Biochemist: The target is an OB domain-containing protein from Candidatus Pelagibacterales, possibly just one domain of it.

Target sequence: MNKYRTHNCSELTIKNIGKQTILSGWVHKKRDHGNLLFIDLRDHYGITQCIIDNKNEHFSALEKIKLETVIRIEGEVVARTSETINKEHATGSIEVAIKNFNVLGSTKNFLYQCLAIKNIQKK

Starting minibinder: MDFPSEVLEDVFGYAHEYFGGNLEKALKFLKDIKQGNLNPEVQKVLDEVQERVRKKFPNVKLSRLEIKLLVAKAFYDYAVIEFGPDAIEKIQ

Predicted structure:
């Protein structure tokens, strides 16, 4: 079992409502409604909508995060409101109320290493 | 460096097809590309991604170096999601 996630982005259903989940994926879409931020978290299996309100300490950081950033989200599975149900997704009856998140990986550092081209060392 | 989201997401999908959840294959590939070891297997991946971008996104012009960085980014990010950052840390 991967300790960095409990579910992929396609697995959650109404049977998971009330349970904690840990997801990893990239920020596919963001929709900012002032006091609420909706994030579509995507992995290679599917999409899960995640939501955070402006009372959460992580709200400002997520509001500023770039699309396609790889993040890990911890939260609770909740029912969607009738206004947010999305029949186009397997997870469209639920969303994840974000409790905590963090950015995953050191992509910038890895890319710096790829650019540095180790051949320069032989000089 | 910022690649168009649609291009990144296509190459994320290709990473999944290529690695198929194989951690050792992912570690070897990521190590090779980081070290500048552009062996035949790495070159084939770069060729495939270059062809995919050319066909699917004809208005996106990427140099060979940019294709290498696109693959490095997408494949690294895929591996972090699929295997967790601790499993990938050893290539750094």
């Amino acid at each position: 079992m991967n300790k960095y996630r409990t579910h992929n982005c396609s697995e959650l259903t109404i049977k998971n409502i009330g349970k904690q989940t840990i997801l990893s994926g990239w920020v596919h879409k963001k929709r900012d409604h002032g006091n609420l931020l909706f994030i579509d978290l995507r992995d290679h299996y599917g999409i899960t909508q995640c939501i955070i309100d402006n009372k959460n300490e992580h709200f400002s950081a997520l509001e500023k995060i770039k699309l396609e950033t790889v993040i890990r989200i911890e939260g609770e599975v909740v029912a969607r409101t009738s206004e947010t149900i999305n029949k186009e997704h397997a997870t469209g009856s639920i969303e994840v109320a974000i409790k905590n998140f963090n950015v995953l990986g050191s992509t910038k550092n890895f890319l710096y290493q790829c650019l540095a081209i180790k051949n320069i060392q032989k000089k | 460096m910022d690649f168009p989201s649609e291009v990144l997401e296509d190459v994320f999908g290709y990473a999944h097809e290529y690695f198929g959840g194989n951690l050792e294959k992912a570690l070897k590939f990521l190590k090779d590309i980081k070290q500048g070891n552009l062996n035949p297997e790495v070159q084939k991946v770069l060729d495939e991604v270059q062809e995919r971008v050319r066909k699917k996104f004809p208005n996106v012009k990427l140099s060979r170096l940019e294709i290498k960085l696109l693959v490095a980014k997408a494949f690294y990010d895929y591996a972090v999601i699929e295997f967790g950052p601790d499993a990938i840390e050893k290539i750094q």

How does the binder sit?

Structural biologist: Its first helix meets target Trp26, His44 and Glu68. Its fourth crosses the target's strands and, with the second, lies against the helix bearing target Phe110. All structures and binding effects here are a model's predictions, presumably reasonable but unmeasured.

Biochemist: Classify binder lysine 34 to alanine with aspartate 77 to asparagine: enhancing, neutral or detrimental?

Structural biologist: Enhancing, as predicted, so this becomes the baseline. Ala34 still touches target Phe110, while Asn77 keeps the hydrogen bond to target Thr107. Shedding charge beside hydrophobic surface may help, though neither edit is isolated.

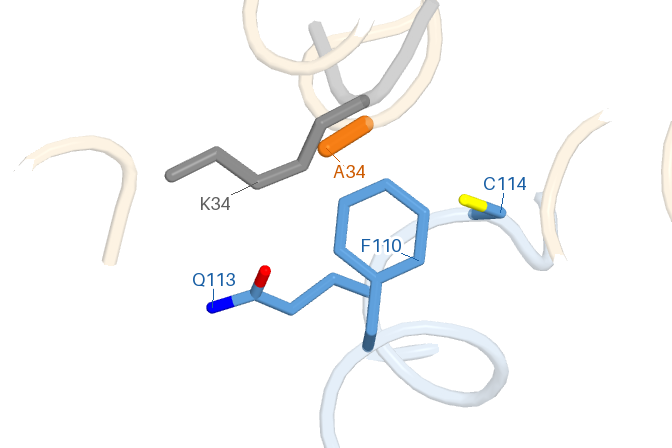
Lysine 34 to alanine near target Phe110 and Gln113, with the old side chain gray, the new orange and target residues blue. In every panel, a dashed line is a polar contact in that particular model; the text goes by what most predictions agree on, which may be fewer bonds.

Biochemist: Up, down or flat after aspartate 2 to glutamate and lysine 73 to threonine?

Structural biologist: Predicted binding is down. Glu2 keeps the salt bridge to target Lys66, but Thr73 only grazes target Leu111, probably lacking lysine's reach.

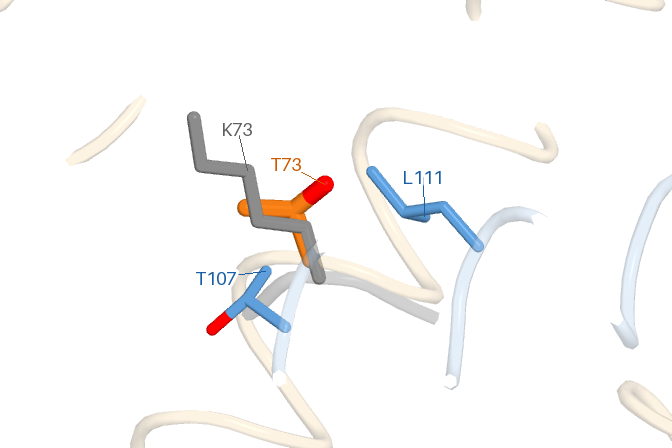
Lysine 73 to threonine beside target Thr107 and Leu111.

Biochemist: Is binding lost with glutamate 9 to aspartate, alanine 34 to valine, tyrosine 76 to phenylalanine and glutamate 82 to leucine?

Structural biologist: Yes, predicted binding declines sharply. The model cannot place this binder reliably, so the cause is unclear. The edits disturb polar links from Glu9 to target Arg42, Tyr76 to the target Ser106 backbone, and Glu82 to target Arg5.

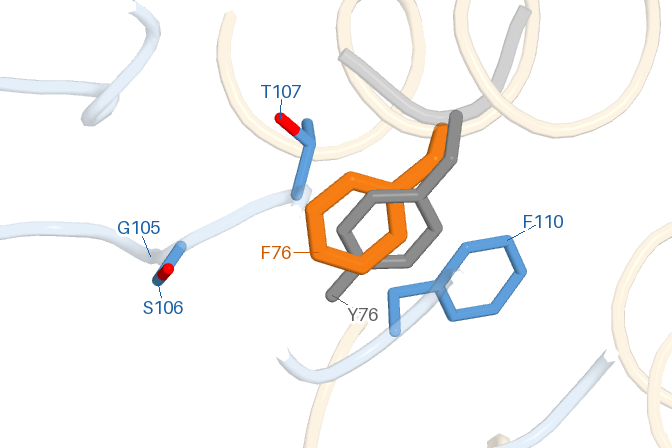
Tyrosine 76 to phenylalanine beside target Ser106 and Phe110.

Biochemist: How would you classify glutamine 35 to glutamate with leucine 69 to glutamate?

Structural biologist: Detrimental, in the model. Position 35 has no lasting contact either way. Leu69 rests against target Leu115, which Glu69 hardly reaches; a carboxylate probably suits that greasy patch poorly.

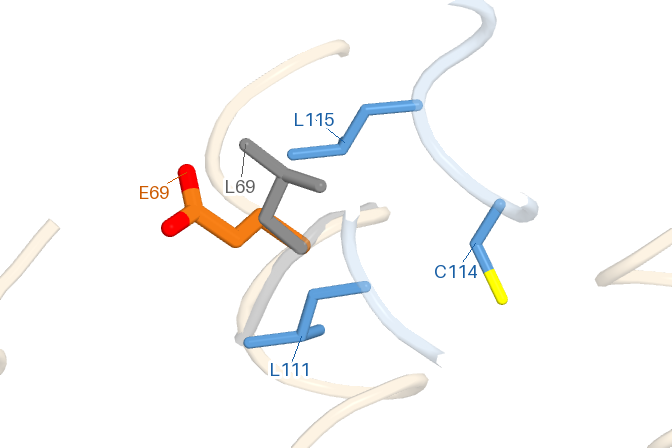
Leucine 69 to glutamate near target Leu111 and Leu115.

Biochemist: Which way does binding go with lysine 68 to tyrosine, valine 80 to leucine, isoleucine 81 to asparagine and glutamine 92 to arginine?

Structural biologist: Far down, by prediction. Tyr68 reaches target Ile120, Leu80 adds target Val70, and Arg92 makes no stable contact. Asn81 hydrogen-bonds to target Ser24 and Gly25 but gives up isoleucine's packing on target Trp26 and Val70, a plausible cost.

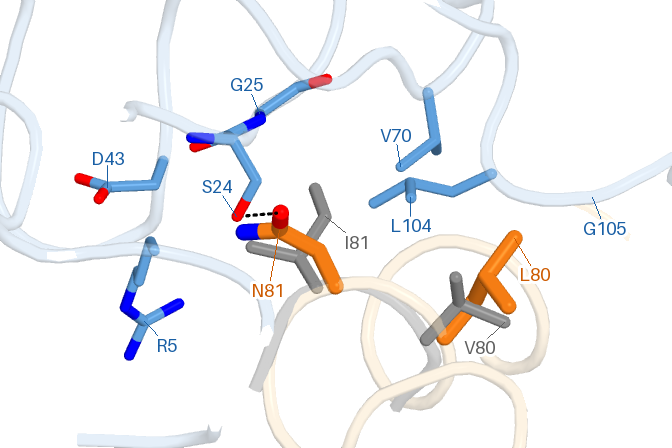
Isoleucine 81 to asparagine and valine 80 to leucine near target Ser24, Val70 and Leu104.

Biochemist: Do tyrosine 76 to aspartate and isoleucine 81 to glutamine cost binding?

Structural biologist: Yes, a large predicted loss, with no trustworthy placement. Tyr76 covers target Gly105 through Thr107 and Phe110, while Ile81 covers the strands. Making both polar presumably removes two hydrophobic anchors.

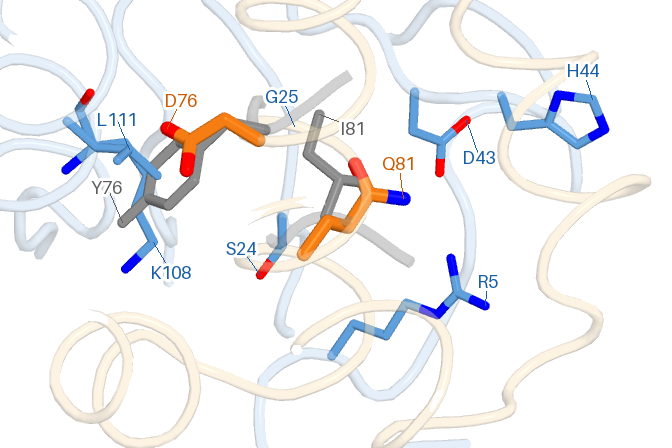
Isoleucine 81 to glutamine and tyrosine 76 to aspartate with target Ser24, His44 and Leu111.

Biochemist: Classify glutamate 9 to aspartate, tyrosine 78 to phenylalanine, aspartate 86 to serine and isoleucine 91 to histidine.

Structural biologist: Strongly detrimental, as computed. Shorter Asp9 keeps target Arg42 but loses hydrogen bonds to target Trp26 and His28. Ser86 lets go of target Lys3 and Tyr4, and His91 of target Phe110. Phe78 still meets target His44. The losses may add up.

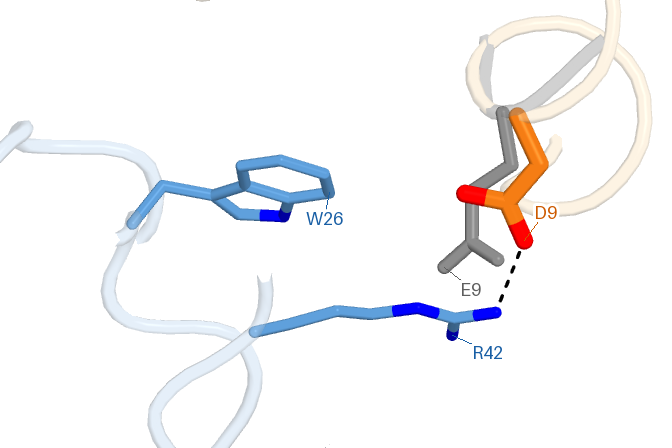
Glutamate 9 to aspartate near target Trp26 and Arg42, with the old binder laid onto the new pose.

Biochemist: Up, down or flat for phenylalanine 12 to methionine and tyrosine 78 to serine?

Structural biologist: Up in the prediction, making this the baseline. Flexible Met12 keeps the contact with target Trp26. Ser78 trades ring packing on target His44 for a hydrogen bond. Either edit could be responsible.

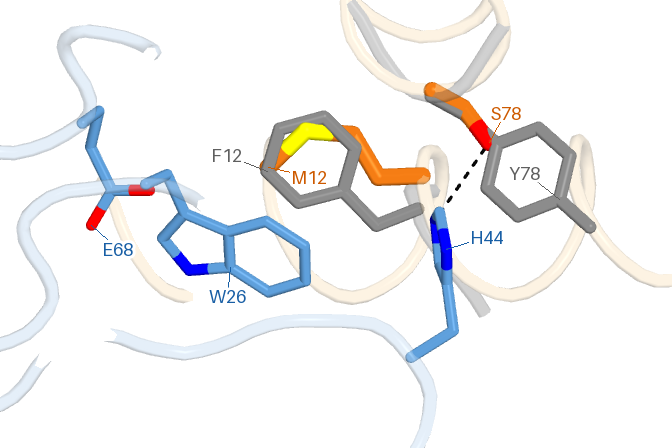
Phenylalanine 12 to methionine and tyrosine 78 to serine near target Trp26 and His44.

Biochemist: Is binding lost with leucine 8 to asparagine and glutamate 9 to leucine?

Structural biologist: Yes, predicted binding falls steeply. Asn8 swaps packing on target Glu68 for a hydrogen bond. Leu9 touches target Trp26 but cannot supply glutamate's hydrogen bonds or salt bridge, the likelier cost.

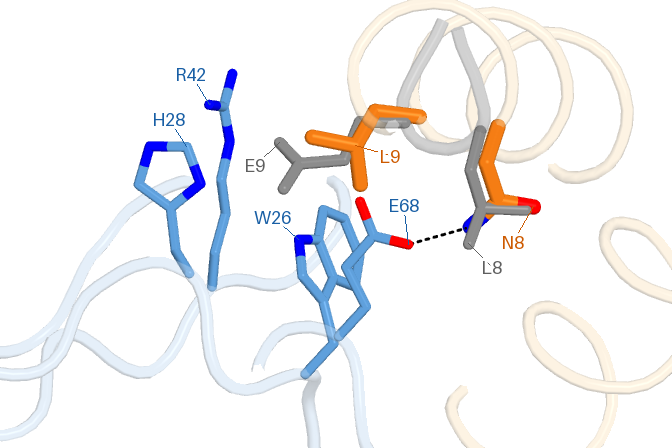
Glutamate 9 to leucine and leucine 8 to asparagine near target Trp26, Arg42 and Glu68.

Biochemist: What class for aspartate 2 to asparagine with asparagine 77 to alanine?

Structural biologist: Strongly detrimental, the model suggests. Position 2 is marginal before and after. Ala77 touches target Trp26 but loses target Val70 and the Thr107 hydrogen bond, and binder Tyr76 loses its hydrogen bond too. Asn77 may steady this region.

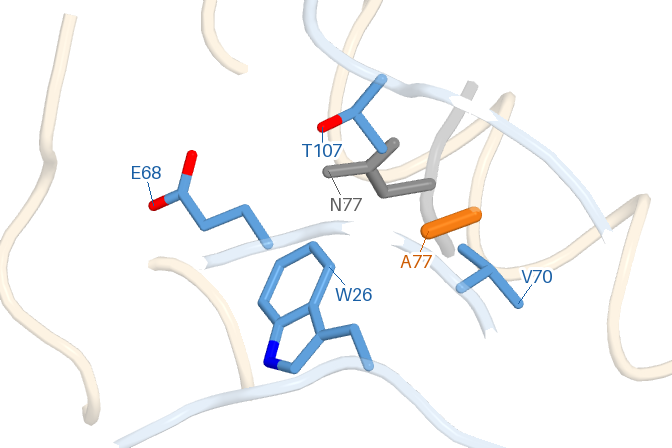
Asparagine 77 to alanine among target Trp26, Val70 and Thr107.

Biochemist: Which direction for histidine 16 to phenylalanine, lysine 28 to arginine, isoleucine 33 to leucine and lysine 68 to tyrosine?

Structural biologist: Predicted binding goes up, and this becomes the baseline. Phe16 keeps target His44 and Tyr45, Arg28 stays clear, and Leu33 remains marginal. Tyr68 lies against target Cys114 and Lys118, while binder Leu65 gains target Lys118 and binder Gly36 hydrogen-bonds to target Gln121. Broader coverage of that helix may explain it.

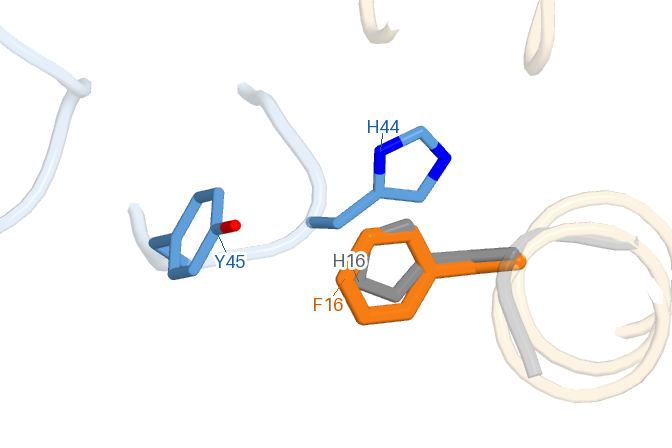
Histidine 16 to phenylalanine beside target His44 and Tyr45.

Biochemist: Does binding suffer with leucine 33 to phenylalanine and lysine 73 to arginine?

Structural biologist: Yes, it is expected to decline. Phe33 makes fuller contact with target Cys114 and Arg73 retains target Leu111, so the contacts don't explain it.

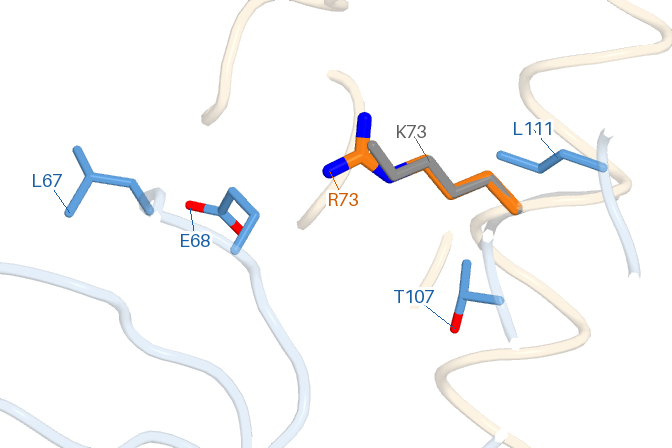
Lysine 73 to arginine near target Thr107 and Leu111.

Biochemist: Classify methionine 12 to alanine with asparagine 77 to arginine.

Structural biologist: A large detrimental effect is predicted. Ala12 loses target Trp26. Arg77 gains a salt bridge to target Glu68 but drops the target Thr107 hydrogen bond, while binder Ser5 and Leu8 lose contacts with that glutamate. Arginine's bulk may displace them.

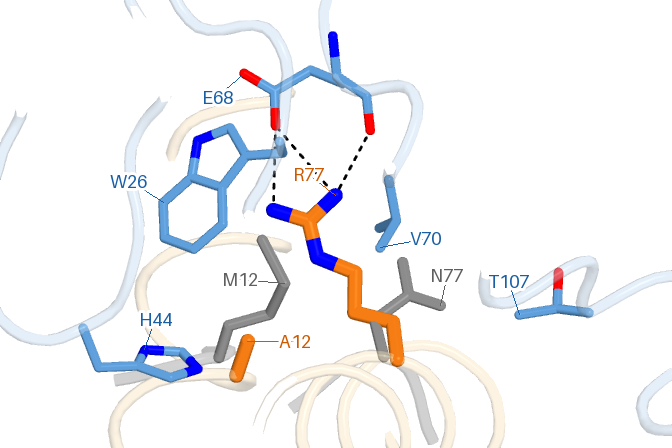
Asparagine 77 to arginine and methionine 12 to alanine near target Trp26, Glu68 and Thr107.

Biochemist: Up, down or flat with glutamate 9 to isoleucine and isoleucine 81 to glutamate?

Structural biologist: Far down, as modelled. Ile9 keeps only packing on target Glu68. Glu81 forms a salt bridge with target Arg5 but sits near negative target Asp43, and probably pays for burying charge against target Trp26 and Val70.

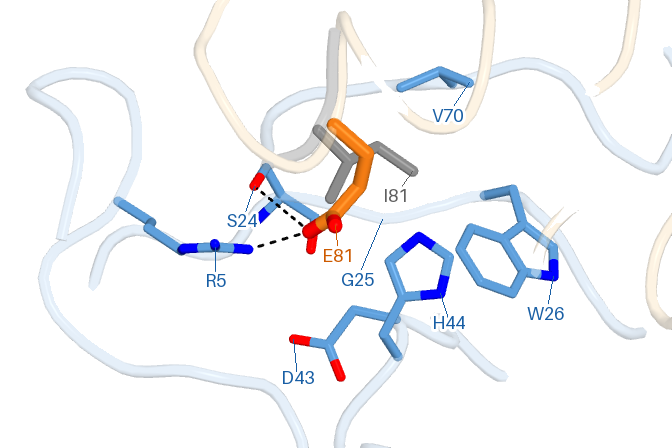
Isoleucine 81 to glutamate among target Arg5, Trp26, Asp43 and Val70.

Biochemist: Is binding lost with leucine 38 to lysine and aspartate 86 to proline?

Structural biologist: Yes, the model expects a decline. Lys38 loses a faint contact with target Lys118. Pro86 still touches target Tyr4 but forfeits the hydrogen bond to it and the salt bridge to target Lys3, which likely matters more.

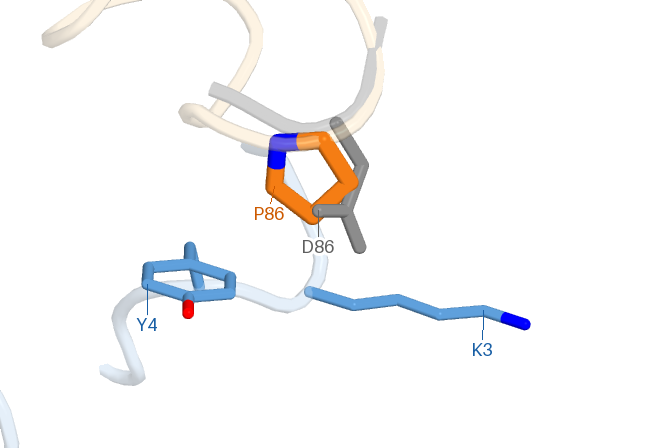
Aspartate 86 to proline beside target Lys3 and Tyr4.

Biochemist: Classify serine 5 to tyrosine, glutamate 9 to threonine, glutamate 82 to histidine and proline 85 to tryptophan.

Structural biologist: Strongly detrimental, by prediction. Tyr5 takes over Glu9's hydrogen bonds to target Trp26 and His28, and Trp85 adds target Gly105. But Thr9 and His82 lose the salt bridges to target Arg42 and Arg5, and extra aromatic contact apparently cannot compensate.

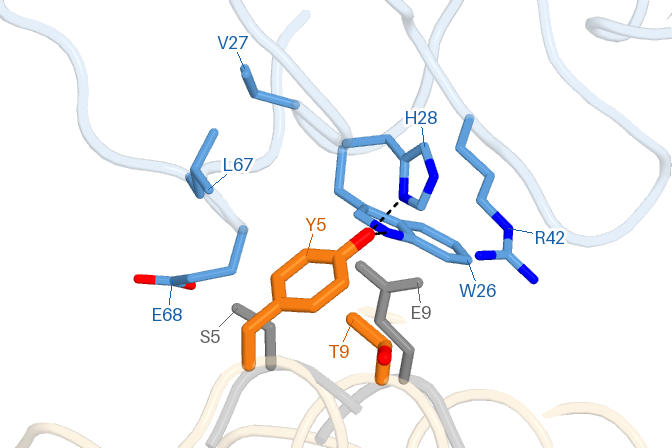
Serine 5 to tyrosine and glutamate 9 to threonine near target Trp26, His28 and Arg42.

Biochemist: Up, down or flat after phenylalanine 16 to histidine and glutamate 17 to lysine?

Structural biologist: Predicted binding is about flat, so the baseline stays. His16 keeps target His44 but not Tyr45, and position 17 stays clear. This suggests Phe16 was not the main source of the earlier gain.

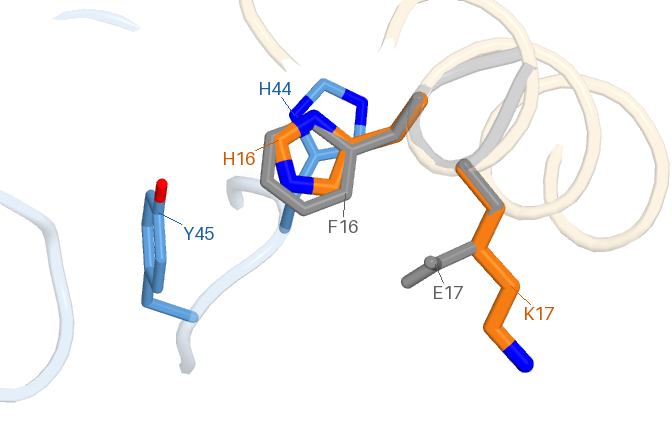
Phenylalanine 16 to histidine and glutamate 17 to lysine near target His44 and Tyr45.

Biochemist: Which design is best overall?

Structural biologist: The baseline carrying Met12, Phe16, Arg28, Leu33, Ala34, Tyr68, Asn77 and Ser78. It has a confidently modelled interface and is predicted to bind far better than the start.

Final sequence: MDFPSEVLEDVMGYAFEYFGGNLEKALRFLKDLAQGNLNPEVQKVLDEVQERVRKKFPNVKLSRLEIYLLVAKAFYNSAVIEFGPDAIEKIQ

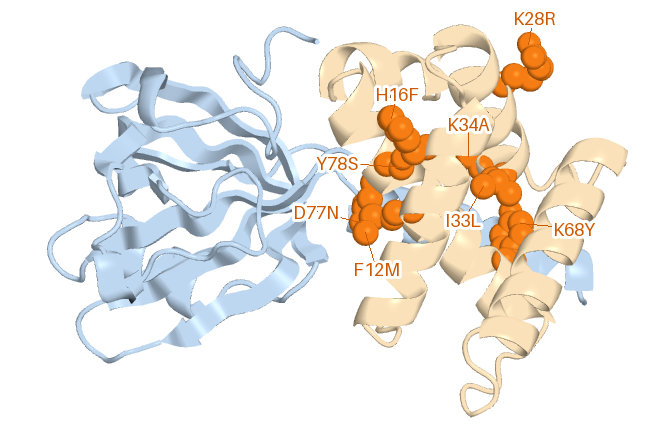
The final complex, with target pale blue, binder pale orange and changed side chains as orange spheres.

Biochemist: What does this target want?

Structural biologist: With the caveat that edits came in groups, the predictions favor hydrophobic coverage bordered by specific polar links. Binder Tyr68, Leu69, Lys73 and Tyr76 lie along the target helix, Ile81 covers its strands, and Met12 rests on target Trp26. Glutamate at binder position 9 suits target Trp26, His28 and Arg42, and acids at 82 and 86 pair with target Arg5 and Lys3. Compact polar residues fit binder positions 77 and 78, bonding to target Thr107 and His44.

The predictions disfavor replacing binder Glu9, putting acids or amides at 69, 76 or 81, shortening 12 or 73, and using alanine or arginine at 77. New contacts seldom appear to repay the loss of those anchors.